The target was uroporphyrin-III C-methyltransferase from Bacillales: MVIQLKRIYEETEEKEGRRVLVDGVWPRGIAKDKAKVDEWARDVAPSKQLRQWFSHDPEKFDEFKEKYKQELEQNTEQAEALDQLKQTVREQNKQVTLVFAAKEETYNHARVLKEILDRQPKDS

The starting binder was a nanobody (VHH): EVQLVESGGGLVQPGRSLTLSCAASGFTVSNNIGGWYRQAPGKQRELVAAIDRDDIDYADSVKGRFTISRDNAKNSIYLQMNSLRPEDTALYYCAILYHQRTGSTYIPLRDYWGQGTQVTVSS

This is the structural model for those sequences.
């Protein structure tokens, strides 16, 4: 099974598994019943300062990825949220869709999270 | 049991100001996301402003003219609307996005909406 990425504004499909919103702010204009979000991993999102600096600029994506990974390692709340998200992915046997609001579908934080969640320890 | 009551709408001339109020009962606004939305005839509902603790966001069309605020003691959110324009004419809704924290995650439970208050900006 593969962890999926999907914009919250797209139509849901049956094979999405558990839908986890990974934005720090609830997507504007979306009611809960239309969003079909099972879990809101709010605290895993990039800090407001980092998000505003990045602004989904493809030229900044490599630097954004490094800064975001540093936040996830150093900020207690973000680290705990990432650990919970890793547990959710394991419990769901990777039947998880990371949901996000950004129109930029490639250069965004959800892709960074997928990369982290897809990687396995080499000593396992 | 849960209620959102909007007030403060009306008919005003362009360039004038209005303050919208939203009083909540049956739950606490300070722990949830509060917002103002509007819907003009024939258009979809759009976000005007949202407040989540110290994180505030505005639609581009109102930035600099509108201010959202929250008064936790009165369990209320407000929208100060300055320099009103005819295109601000709409039915304005207060909304609260209710969620429950569970460990290091949140479970979105439901949205609450008021009935709306009409703002009409016309000569």
């Amino acid at each position: 099974m593969v962890i999926q990425l999907k914009r919250i504004y797209e139509e849901t499909e049956e094979k999405e598994g558990r839908r986890v919103l990974v934005d720090g702010v609830w997507p504007r204009g979306i009611a809960k019943d239309k969003a079909k979000v099972d879990e809101w991993a709010r605290d895993v999102a990039p800090s407001k300062q980092l998000r505003q600096w990045f602004s989904h600029d493809p030229e900044k994506f490599d630097e954004f990825k490094e800064k975001y990974k540093q936040e996830l390692e150093q900020n207690t709340e973000q680290a705990e949220a990432l650990d919970q998200l890793k547990q959710t992915v394991r419990e769901q046997n990777k039947q998880v869709t990371l949901v996000f609001a950004a129109k930029e579908e490639t250069y965004n934080h959800a892709r960074v999270l997928k990369e982290i969640l897809d990687r396995q320890p080499k000593d396992s | 049991e849960v209620q959102l009551v909007e007030s403060g709408g009306g008919l005003v001339q362009p360039g004038r100001s209005l303050t919208l109020s939203c009083a909540a009962s049956g739950f606490t606004v300070s722990n949830n996301i509060g917002g103002w939305y509007r819907q003009a005839p024939g258009k979809q509902r759009e976000l005007v402003a949202a407040i989540d603790r110290d994180d505030i966001d505005y639609a581009d069309s109102v930035k600099g003219r509108f201010t959202i605020s929250r008064d936790n003691a009165k369990n209320s959110i407000y929208l100060q609307m300055n320099s009103l324009r005819p295109e601000d004419t709409a039915l304005y809704y207060c909304a609260i996005l209710y969620h429950q924290r569970t460990g290091s995650t949140y479970i979105p439970l439901r949205d609450y909406w008021g009935q709306g208050t009409q703002v009409t900006v016309s000569s």

The site of interest on the target centred on loops bearing two tryptophans, W26 and W40. Around them lay charged side chains, including R28 and E39 in the loops and K32, R42, D43, K48 and E80 on helices. Residues are numbered sequentially along each chain, not by an antibody scheme. Nothing was measured in a lab: the structures were predicted, and each effect was judged by how the model scored the interface.

## Mutant 1: R110E

R110E, in CDR3, scored about level with the starting design, which served as the first reference. Neither could be placed on the target with confidence, so the charge reversal had no reliable contacts to interpret. It was not kept, since only a higher-scoring mutant replaced the reference.

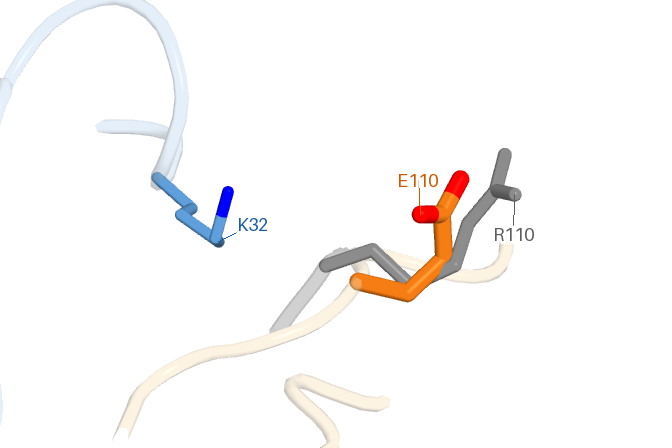
R110E near target K32, with the old side chain in gray, the new one in orange and the target in blue. Only one of the repeated predictions is pictured each time, with dashes for its possible hydrogen bonds; some don't hold up in repeat predictions, and the text doesn't count them.

## Mutant 2: Y106K and R110Q

Together, the CDR3 mutations Y106K and R110Q scored below the reference. They replaced an aromatic ring with a positive charge and removed a positive charge further along the loop. The pose remained uncertain, and the drop could not be assigned to either mutation.

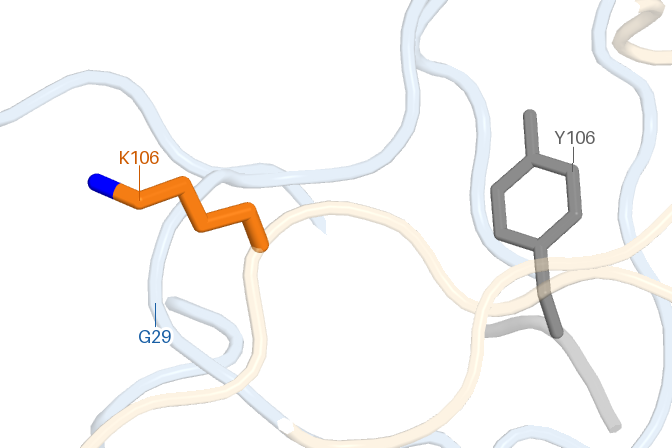
Y106K near target G29, with the old binder laid onto the new pose.

## Mutant 3: Y106S

Y106S also came in below the reference. Serine retained a hydroxyl but lacked the ring, which suggested that the bulk or reach of tyrosine was useful, though no dependable pose showed how.

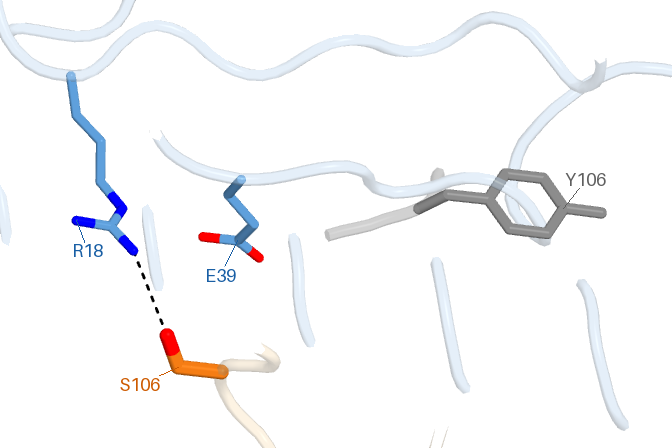
Y106S near target R18 and E39, with the old binder laid onto the new pose.

## Mutant 4: P108E

With P108E in CDR3, the nanobody scored below the reference. Proline restricts the backbone, so a flexible, charged glutamate may have loosened the loop or removed a useful nonpolar surface. The binder's placement was too doubtful to tell.

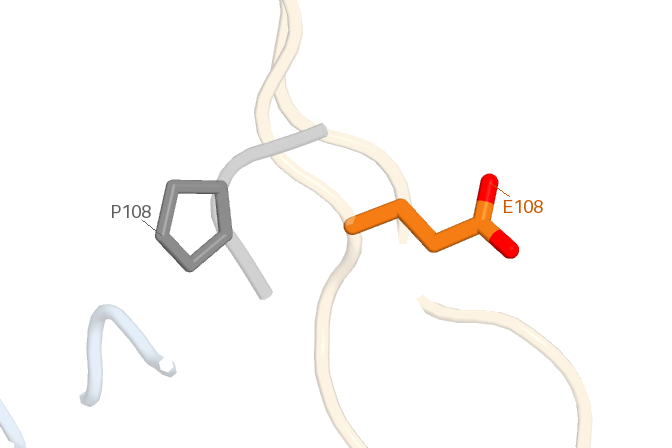
P108E, with the old binder laid onto the new pose and no target residue close enough to draw.

## Mutant 5: D52S and P108A

Pairing D52S in CDR2 with P108A in CDR3 gave a score below the reference. The binder lost a negative charge and a rigid proline at once, and without a settled pose their effects could not be separated.

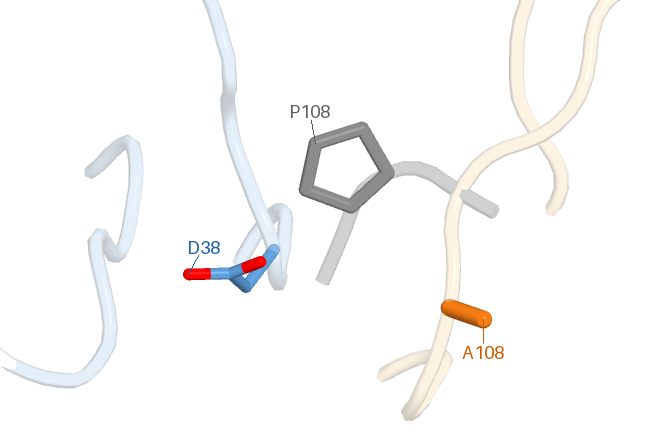
P108A near target D38, with the old binder laid onto the new pose.

## Mutant 6: Y106E

Y106E scored below the reference, again with no trustworthy pose. Serine, glutamate and, in a double mutant, lysine had now all fared poorly here, which pointed more to a need for the ring than to a charge preference. The starting design remained the reference.

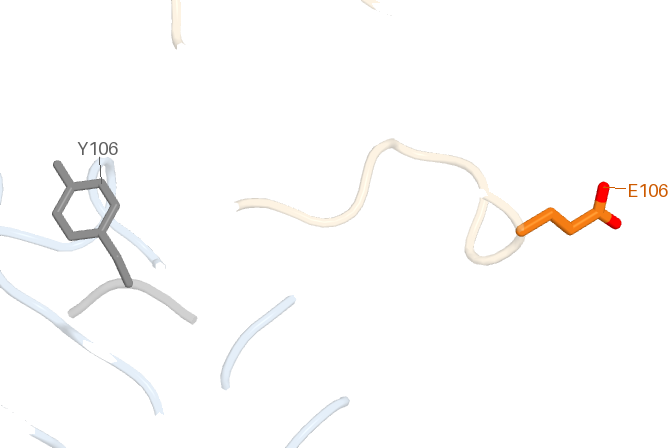
Y106E, with the old binder laid onto the new pose and no target residue close enough to draw.

## Mutant 7: I33V

I33V, in CDR1, scored far above the reference. The nanobody now took up a confident pose, in which its V33 rested against target W26 and W40.

Isoleucine and valine are both hydrophobic and branched near the backbone, so either would suit tryptophan rings chemically, but valine is one carbon smaller. A plausible inference is that isoleucine was too bulky here to let the surrounding loops settle onto the target. This mutant became the reference.

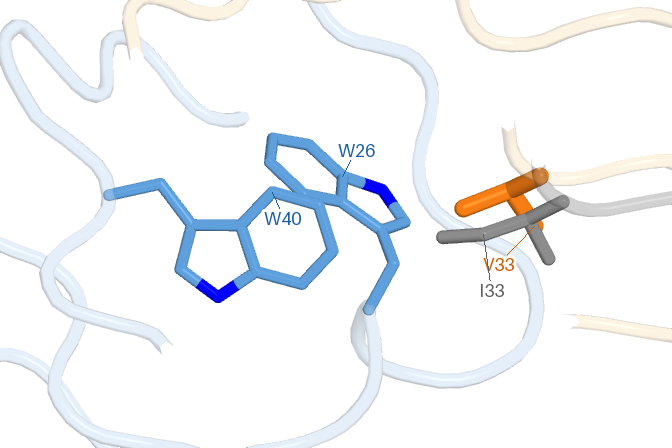
I33V beside target W26 and W40.

## Mutant 8: S104G

The CDR3 mutation S104G left the score essentially unchanged. Serine had packed against target E80, whereas glycine only grazed E80, A81 and Q84, and binder D111 lost its packing against target A31. These contacts apparently contributed little. The reference kept its serine.

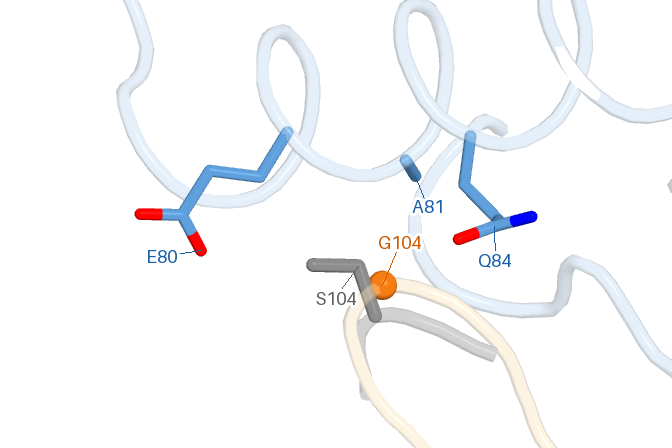
S104G beside target E80, A81 and Q84.

## Mutant 9: D52W

D52W scored far below the reference. Binder D52 had formed a salt bridge with target R42, and with tryptophan in its place the model could no longer position the nanobody reliably. The mutation both removed a complementary charge and added a large ring, so lost attraction, crowding or both could have been responsible.

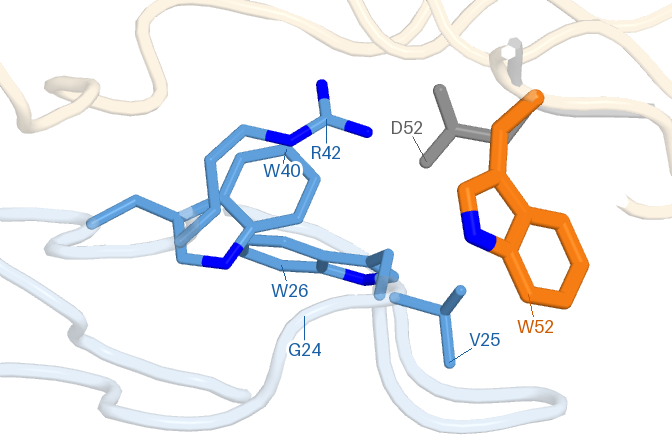
D52W laid onto the earlier design's pose, among target G24, V25, W26, W40 and R42.

## Mutant 10: Y106D

Y106D dropped the score far below the reference. Binder Y106 had made a backbone-to-backbone hydrogen bond with target W40, packed against W40 and R42, and hydrogen-bonded to D43. With aspartate, no clear pose survived.

Aspartate offers little surface for packing and would bring a negative charge toward target D43. Given the earlier mutants at this position, loss of the ring was the likeliest common cause.

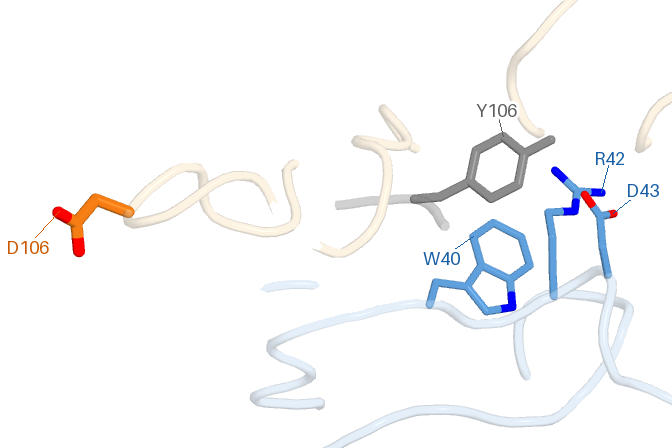
Y106D laid onto the earlier design's pose, beside target W40, R42 and D43.

## Mutant 11: N32Q and R110E

The combination of N32Q in CDR1 and R110E in CDR3 scored above the reference. Binder position 32 had no consistent target contact before or after, and position 110 only brushed target K32 in both designs.

Glutamate may have suited the neighbourhood of that lysine better than a positively charged arginine, but no salt bridge appeared. R110E alone had also made no difference in the poorly placed starting design, so neither mutation could take the credit. Both were carried forward with I33V as the new reference.

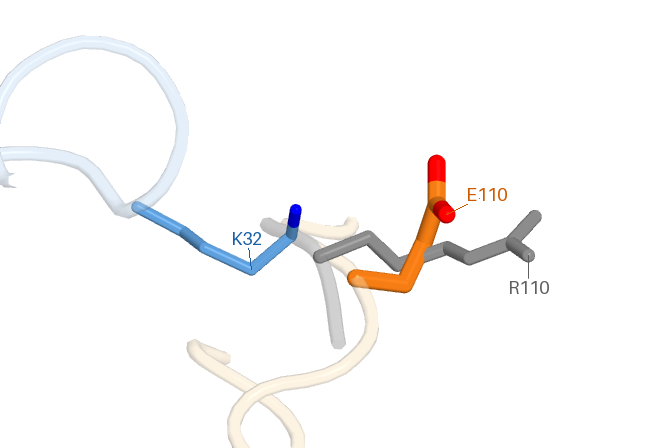
R110E beside target K32.

## Mutant 12: S104G

On this new background, S104G again scored on a par with the reference. Packing against target E80 once more gave way to glancing contact with E80, A81 and Q84. Binder R101 gained a salt bridge with target E80, while binder P108 stopped packing against target E39. These changes may have offset one another, and the mutation was not retained.

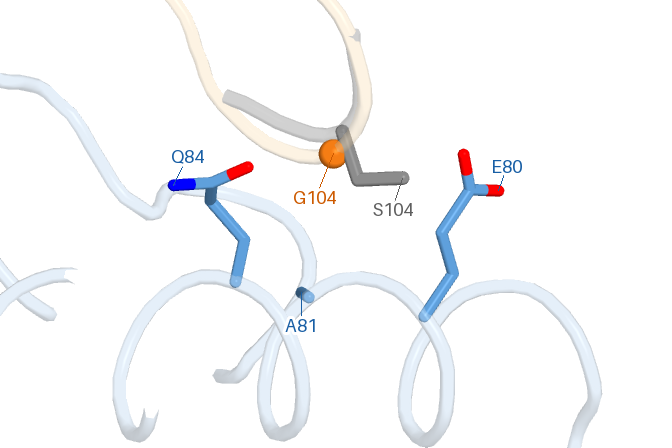
S104G with target E80, A81 and Q84.

## Mutant 13: S104M

A score far below the reference followed from S104M. Where serine had sat against target E80, methionine left the whole pose in doubt. Since glycine had been tolerated twice, the loss of serine's hydroxyl was an unlikely cause. More probably, the position lacked room for a long side chain.

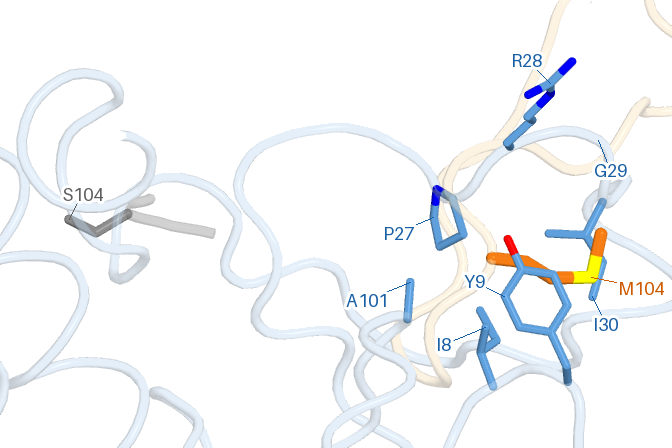
S104M laid onto the earlier design's pose, with target I8, Y9, P27, R28, G29, I30 and A101.

## Mutant 14: R53S and Y106F

The mutant carrying R53S in CDR2 and Y106F in CDR3 scored below the reference. Binder R53 had packed against target R42, despite their like charges, and formed a salt bridge with target D43. S53 instead hydrogen-bonded to R42. Binder F106 preserved the backbone hydrogen bond to target W40 and the packing against W40 and R42 but, lacking the hydroxyl, lost its hydrogen bond and packing with D43.

Both mutations thus took a partner away from target D43, and a new salt bridge to it from binder R101 apparently did not compensate. Their individual costs remained unknown, and neither was kept.

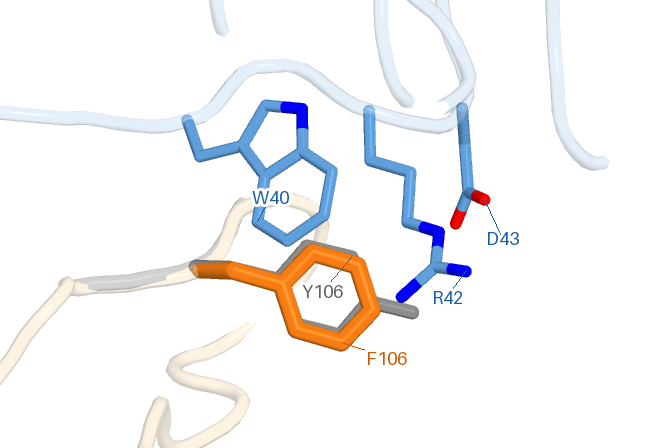
Y106F beside target W40, R42 and D43.

## Mutant 15: T102V

T102V, in CDR3, scored above the reference. Neither threonine nor valine made lasting contact with the target, but binder L97 gained packing against target K32. Exchanging a hydroxyl for a methyl group may have shifted how the loop sat, although the contacts did not establish such an indirect effect. The mutation was kept.

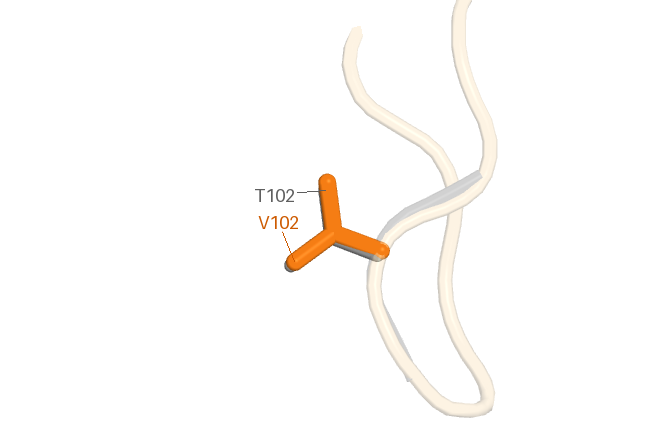
T102V, with no target residue close enough to draw.

## The resulting design

The best design overall carried N32Q, I33V, T102V and R110E, and scored far above the start with a confidently predicted interface: EVQLVESGGGLVQPGRSLTLSCAASGFTVSNQVGGWYRQAPGKQRELVAAIDRDDIDYADSVKGRFTISRDNAKNSIYLQMNSLRPEDTALYYCAILYHQRVGSTYIPLEDYWGQGTQVTVSS

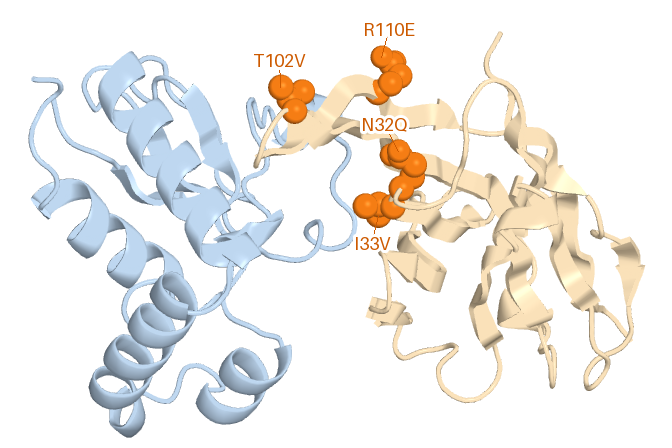
The whole final complex, with the target in pale blue, the binder in pale orange and the side chains that differ from the start as orange spheres.

## What this target wants from a binder

The predictions favored close nonpolar packing around target W26 and W40. Valine at binder position 33 gave the only large gain, and in the final model binder L97, H99, Y106 and P108 also lay against one or both tryptophans. Tyrosine suited position 106, probably because it combined a ring for packing with a hydrogen bond to target D43.

Around this core, the predictions favored complementary charges: binder D52 facing target R42 and, on less direct evidence, binder R53 facing target D43. Binder D55 and D57 formed modelled salt bridges with target K48 and R28, respectively, but were never varied. Outside the main contacts, valine at binder position 102 and the pair Q32 and E110 were preferred, while position 104 accepted a small serine or glycine.

To preserve predicted binding, avoid isoleucine at binder position 33, a bulky replacement for D52, a long side chain at 104 and polar, nonaromatic residues at 106. Replacing binder P108, or removing both partners of target D43 together, was also disfavored.